The nanobody in this study covers a largely hydrophobic surface of a DUF4440 domain-containing protein from Lactobacillales. Strands and their connecting loops form most of the patch, with a helix alongside and a lysine and an arginine at its margins.

The target, possibly one domain of a longer protein: MMTIQETSQAIKEAILANDMTAVDYLVADNARFVHMGITFDKASEFEVFNTKKFIYKSIEVAKESVEDYGNTAIIYRKLKLTAVVNGNEVTNPFVVSEVFTRQSGDSWQMVASTYTRIAADFDDYQLL

The starting nanobody: EVQLVESGGGLVQAGGSLRLSCVASGIGANTEFMAWYRQPPGNERDWVATIMFDVTKYADSVKGRFTVSRDNAKNTLYLQMNSLEPEDTATYYCWDYLYDIWGQGTLVTVSS

Folding the sequences together gives this model.
């Protein structure tokens, strides 16, 4: 069975490959995604990727923290995301949280993620 | 490199309507991740509305009266403001989330 970190890594690799079938397997049907203070359901989040409105090019992780609570786990990352939005490549700094719950059979699914743009200087920002 | 220019502000009577425009220009300009803010005289800048792809959110004070929309072909963001109140008097700014840039603002004055 994949660990929390392996599950998260598989999601990131699948998104970078734009393989939303692989992402779908690892993300709960009732998951919530927060961007710019707006909450998306799974269908809406996936449509953004499926229509190629937002394409991930690279994820550069500077710091990561894994908080394991048994049946729930949270991964925090300080990262830079390079993406293409309607043909325009941009790089933005984020703190990203990903929330996972343990499923029957000891597998994990992501139930939430939140992207918060870092307003302060990236190098000075403390993840935890 | 990306620039935002607001227009459409002016003097309007209470109960009236205005439509503001925000034109994004320059290499990489787009209107997929945008917001409207306003700064009342002598006050801090307050959030008004956000549009991200096809999803919109509004401040409680403007819900039902203001509508944000866009025309991607023109790289233009709009704010339709209806049923205006004197408390809506402010300089209105558009903001681009991707580049973290602001326009210069357009003044809206709502008279009694």

Both chains are numbered sequentially, without an antibody numbering scheme. Every structure and binding outcome here is a computed prediction, unsupported by affinity measurements.

At the start, the binder's CDR1 lies against target Met36, Phe54 and Val85, its CDR2 covers the region around Ile38 and Phe40, and its CDR3 reaches Val90, Phe94 and Arg117. Each mutant is compared with the reference, the best design so far. Mutations are always in the binder and come in pairs, so their individual effects can only be inferred.

Gly28Lys/Val55Lys is predicted to improve binding. In CDR1, Lys28 rests against target Asn88, replacing the glycine's backbone hydrogen bond. In CDR2, Lys55 keeps the valine's contacts with target Ile38 and Phe40, plausibly because lysine's hydrocarbon stem can cover nonpolar groups while its charge stays exposed. This mutant becomes the reference.

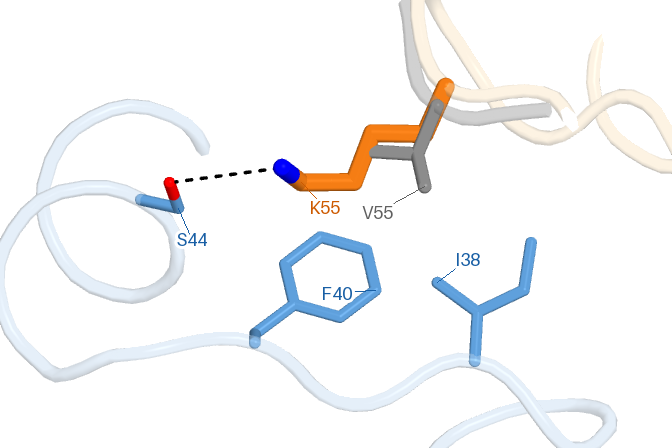
Val55Lys beside target Ile38, Phe40 and Ser44, with the old side chain gray, the new one orange and target residues blue. The close-ups each come from a single predicted structure, whose polar contacts are dashed; only those that persist from model to model count as bonds in the text.

Lys55Val/Tyr99Ser is predicted to be strongly deleterious. Val55 still meets target Ile38 and Phe40, but in CDR3 the small serine loses the tyrosine's contact with target Val90. Uncovering that hydrophobic residue may add to any cost of removing the lysine.

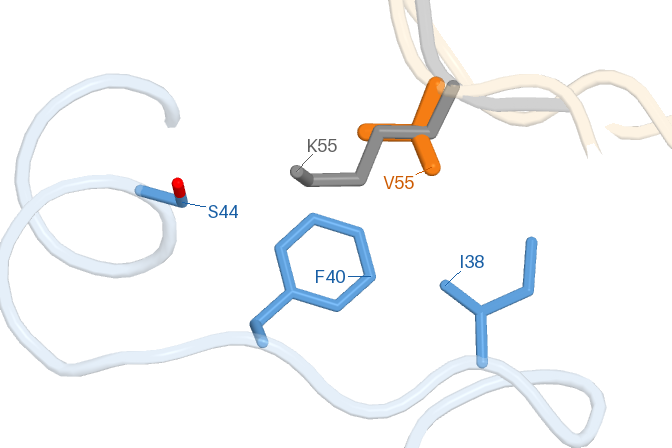
Lys55Val near target Ile38, Phe40 and Ser44.

For Met52Leu/Phe53Tyr, both in CDR2, the predicted effect is beneficial. Leu52 retains the methionine's contacts with target His35, Met36 and Phe40 and adds Ile38. Tyr53 stays against target Val48 and Lys53 while trading Phe54 for Phe40. A closer hydrophobic fit may outweigh the loss of binder Glu32's hydrogen bond to target Asn86. Both mutations join the reference.

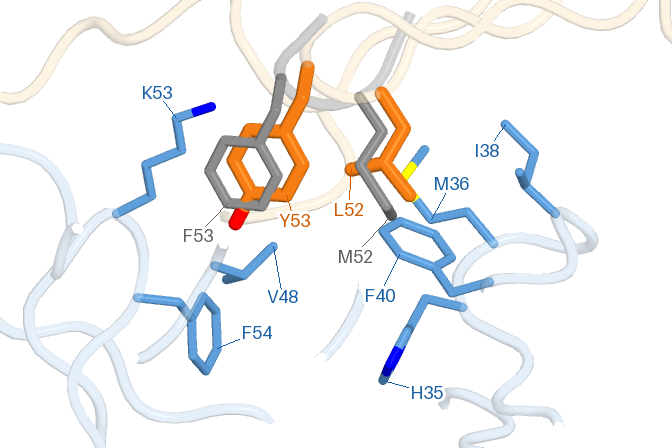
Met52Leu/Phe53Tyr among target His35, Met36, Ile38, Phe40, Val48, Lys53 and Phe54.

Leu52Met/Tyr99Phe is predicted to impair binding. Met52 gives up target Ile38, while Phe99 meets Val90 as the tyrosine does. Binder Phe33 and Thr50 also lose target Met36, although Trp95 gains it, suggesting a less favorable arrangement of neighboring side chains.

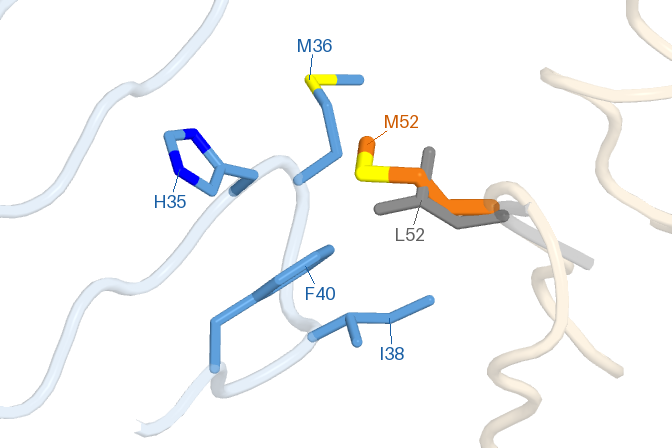
Leu52Met against target His35, Met36, Ile38 and Phe40.

A large predicted loss of binding follows Lys57Tyr/Asp100Gln. In the reference, CDR2's Lys57 touches target Ile38 and hydrogen-bonds to the Gly37 backbone, while CDR3's Asp100 forms a salt bridge with target Arg117. Both charges disappear, but the mutant cannot be placed reliably on the target, so its contacts offer no explanation.

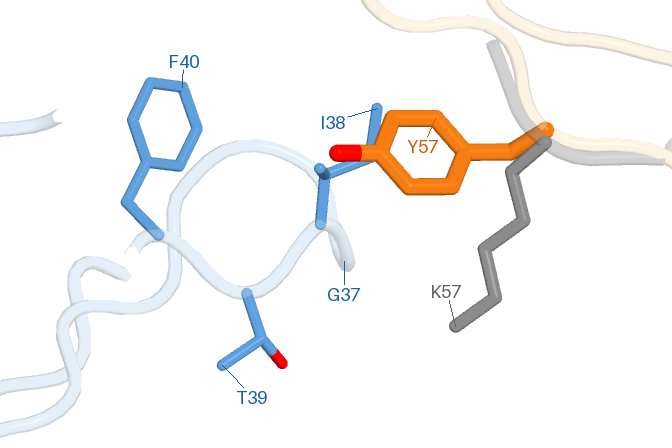
Lys57Tyr near target Gly37, Ile38 and Phe40, with the mutant laid onto the reference pose.

Leu52Thr/Tyr53Trp is predicted to impair binding severely. Trp53 adds target His35 and Phe54 to the tyrosine's contacts, but Thr52 keeps only Phe40. The larger ring apparently cannot compensate for a short, polar residue that leaves target Met36 and Ile38 less covered, and it may carry a cost of its own.

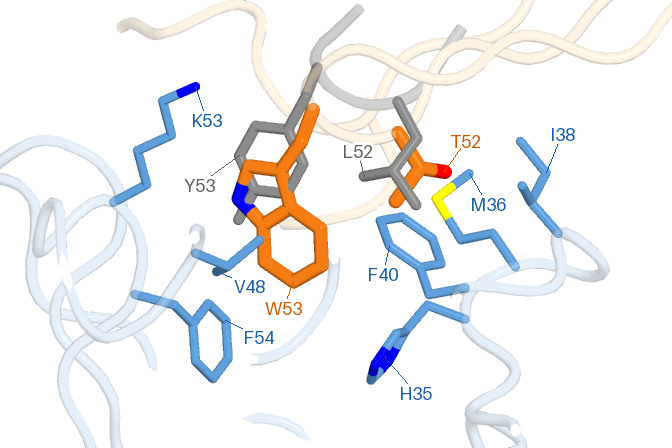
Leu52Thr/Tyr53Trp with target His35, Met36, Ile38, Phe40, Val48, Lys53 and Phe54.

Lys28Tyr/Leu52Phe is strongly deleterious in the prediction. Tyr28 keeps target Asn88 and adds Gly87, whereas Phe52 loses Ile38. Binder Tyr53 also parts from target Phe40, and Phe33 from Met36, as though the rigid ring at 52 displaces its neighbors.

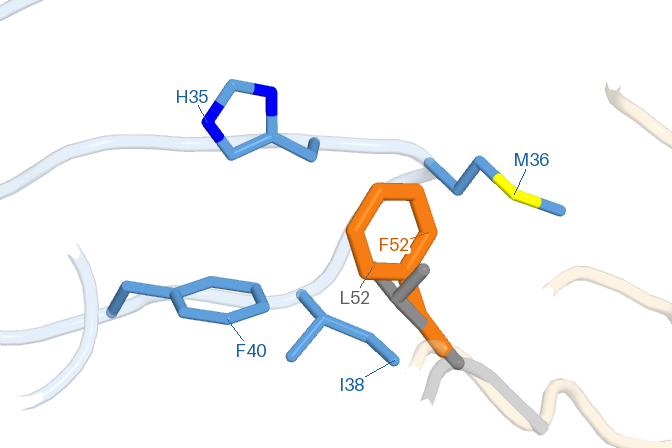
Leu52Phe beside target His35, Met36, Ile38 and Phe40.

With Leu52Phe/Lys55Gln, predicted binding is much worse. Both new side chains keep their predecessors' target partners, yet binder Tyr53 again loses target Phe40, and Asp100 loses its salt bridge to Arg117. Crowding by Phe52 would fit both mutants that carry it, though the missing charge at 55 may also matter.

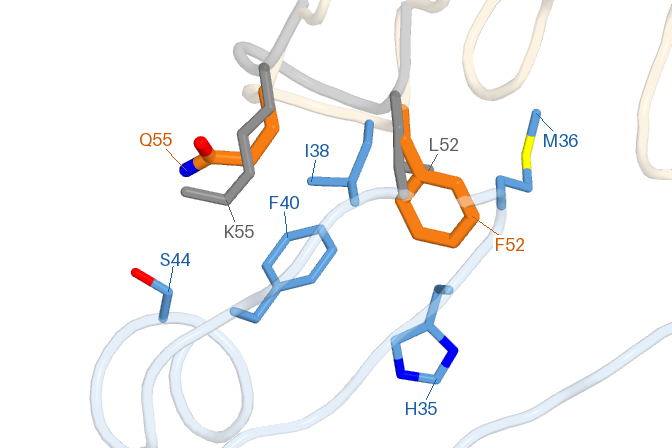
Leu52Phe/Lys55Gln near target His35, Met36, Ile38, Phe40 and Ser44.

Leu52Ile/Lys55Val is predicted to be deleterious. Both positions touch the same target residues as before, so their contacts do not explain the result. Binder Tyr53 loses target Phe40 while gaining a hydrogen bond to the backbone of target Lys53. Isoleucine branches closer to the backbone than leucine and may shift this neighbor.

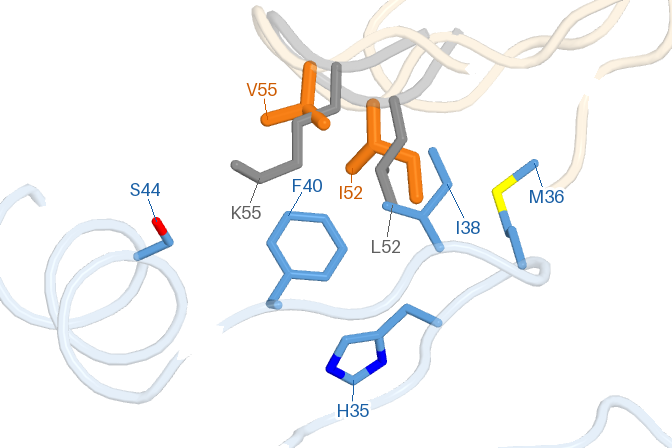
Leu52Ile/Lys55Val against target His35, Met36, Ile38, Phe40 and Ser44.

Tyr53Val/Tyr97Arg is predicted to impair binding greatly, and the nanobody adopts a different pose. Val53 abandons the tyrosine's partners for target Glu47. In CDR3, Tyr97 normally lies against target Met36, Phe94 and Arg117; Arg97 instead meets His35 and Phe40 and forms a salt bridge with Glu45. Losing the ring at 53, or repulsion from target Arg117, could disfavor the original pose.

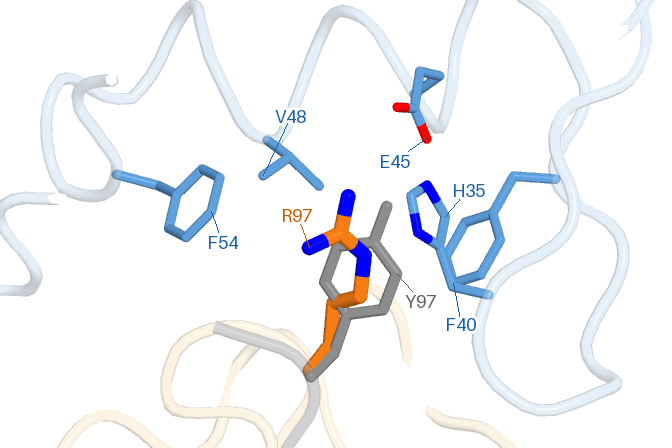
Tyr97Arg near target His35, Phe40 and Glu45, with the old binder laid onto the new pose.

The prediction for Lys57His/Tyr97Trp is neutral. His57 keeps target Ile38 but loses the hydrogen bond to Gly37. Trp97 retains target Met36, Phe94 and the backbone hydrogen bond to Arg117, and reaches Phe54 in place of its packing against Arg117. Either both changes are tolerated or they offset each other, and the reference stays unchanged.

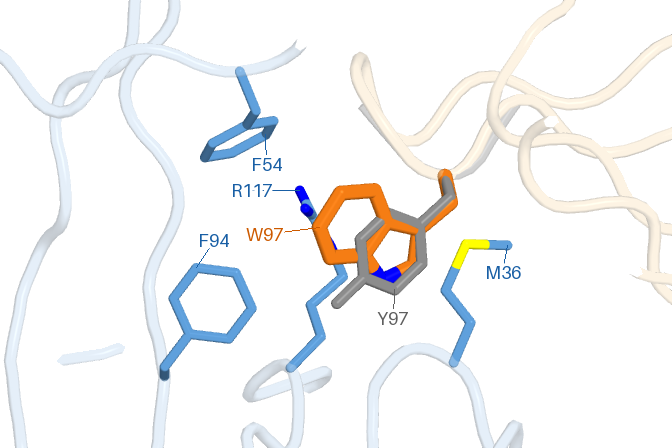
Tyr97Trp among target Met36, Phe54, Phe94 and Arg117.

Tyr53Ser/Leu98Met brings a steep fall in predicted binding. Ser53 hydrogen-bonds to target Lys53 but leaves Phe40 and Val48. In CDR3, Met98 keeps target Val85 and the backbone hydrogen bond to Asn92, while exchanging Val90 for Phe54. A new polar contact seems a poor substitute for the surface an aromatic ring buries.

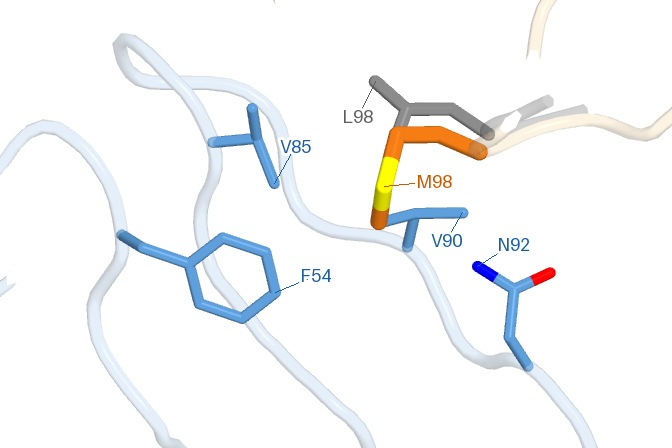
Leu98Met beside target Phe54, Val85, Val90 and Asn92.

Leu98Met/Tyr99Phe is predicted to be highly deleterious. Both residues still touch target Val90, but Met98 loses Val85 and the backbone hydrogen bond to Asn92. In neither mutant does methionine span both valines as leucine does, which suggests that leucine's branched shape helps seat CDR3.

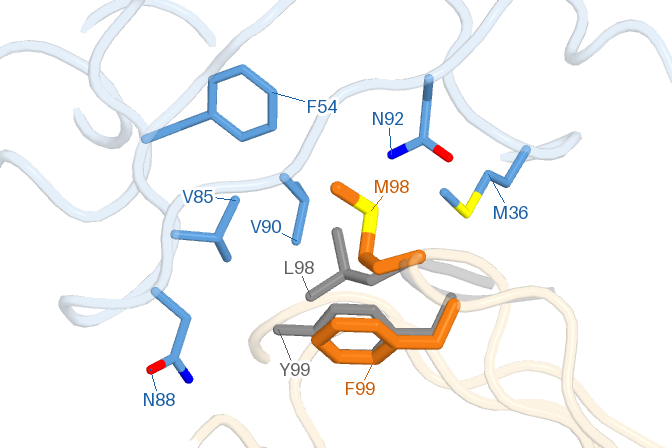
Leu98Met/Tyr99Phe near target Val85, Val90 and Asn92.

Tyr97Glu/Asp100Asn is predicted to be beneficial. Glu97 gives up target Phe94 but keeps Met36 and the backbone hydrogen bond to Arg117, and now forms a salt bridge with that arginine. Asn100 loses the aspartate's salt bridge and only grazes Arg117. The negative charge thus moves to a position already held by its backbone, where it may pair more effectively. This mutant is the new reference.

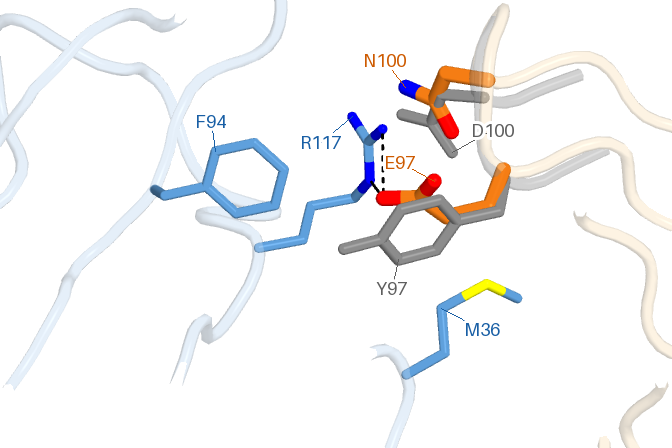
Tyr97Glu/Asp100Asn with target Met36, Phe94 and Arg117.

Phe33Leu/Asn100His is predicted to impair binding sharply, and no dependable model of the complex emerges. In the reference, CDR1's Phe33 lies against target Met36 and Phe54, while Asn100 hardly engages the target. The lost ring is therefore the likelier cause, though an effect of histidine cannot be excluded.

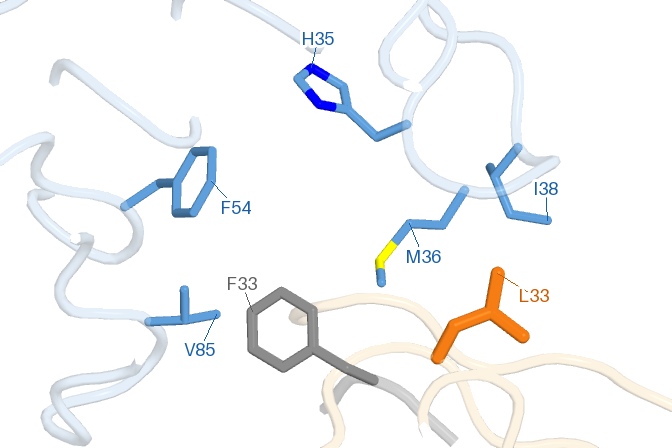
Phe33Leu near target Met36, Phe54 and Val85.

For Lys55Val/Glu97Tyr, the predicted effect is strongly deleterious. Val55 keeps target Ile38 but loses Phe40 and the hydrogen bond that Lys55 makes to Ser44 in this reference. Tyr97 regains target Phe94 but loses both the salt bridge and the backbone hydrogen bond to Arg117. With Asn100 in place, neither CDR3 position offers the arginine a countercharge, which probably contributes.

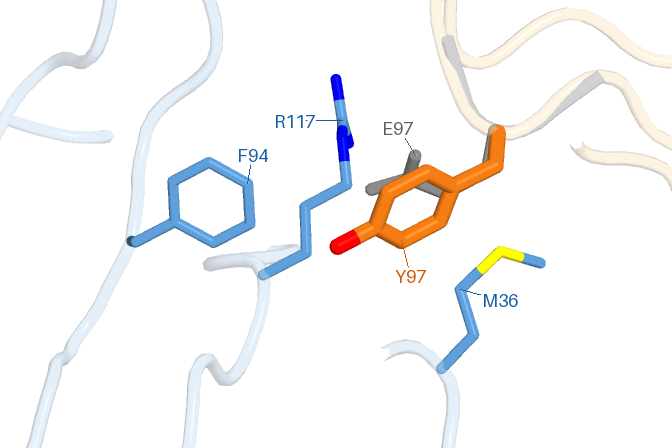
Glu97Tyr beside target Met36, Phe94 and Arg117.

Asn30Val/Thr50Val is predicted to impair binding. In CDR1, Val30 settles against target Val85, which the asparagine only brushes. In CDR2, Val50 matches the threonine's contacts with target Met36 and Ile38, but binder Lys57 loses Ile38. These small shifts give no clear reason for the result.

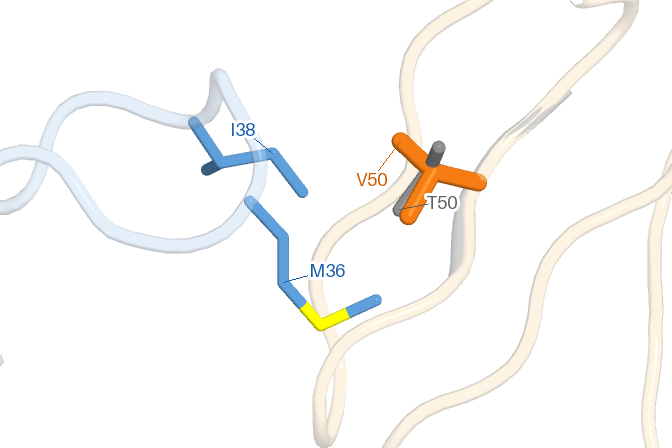
Thr50Val against target Met36 and Ile38.

The best design carries Gly28Lys/Met52Leu/Phe53Tyr/Val55Lys/Tyr97Glu/Asp100Asn. It is predicted to bind far better than the starting nanobody, and its interface is modelled with confidence.

Its sequence: EVQLVESGGGLVQAGGSLRLSCVASGIKANTEFMAWYRQPPGNERDWVATILYDKTKYADSVKGRFTVSRDNAKNTLYLQMNSLEPEDTATYYCWDELYNIWGQGTLVTVSS

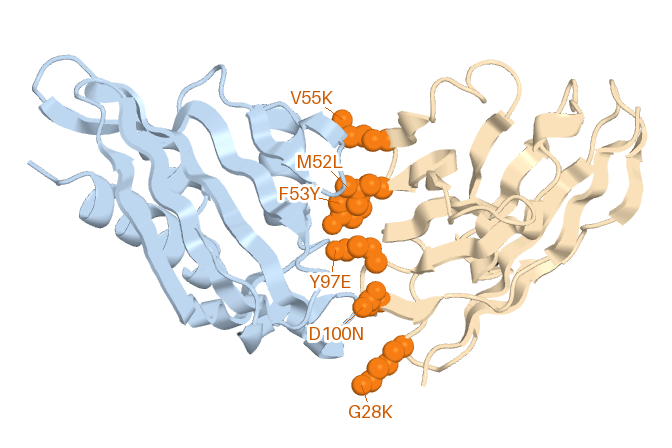
The final complex, with the target pale blue, the binder pale orange and side chains that differ from the start as orange spheres.

For this target, the predictions favor well-fitted hydrophobic side chains bordered by charged ones. Binder Phe33 covers target Met36 and Phe54, leucine at 52 fits against His35, Met36 and Phe40, and tyrosine at 53 spans Phe40, Val48 and Lys53. In CDR3, Leu98 bridges target Val85 and Val90 while its backbone bonds to Asn92, and Tyr99 adds a ring over Val90. At the borders, the models favor lysine at binder 55 and 57, with the stems on target Ile38 and hydrogen bonds to Ser44 and Gly37 respectively, and an acidic partner for target Arg117, best supplied by Glu97 alongside a neutral Asn100. Binder Lys28 against target Asn88 and Thr50 against Met36 and Ile38 complete the interface.

Allowing for the paired mutations, the predictions argue against replacing leucine at binder 52 or 98, shrinking the aromatic residues at 33, 53 or 99, returning to valine at 55, and leaving target Arg117 without a countercharge or placing a positive residue at binder 97 beside it.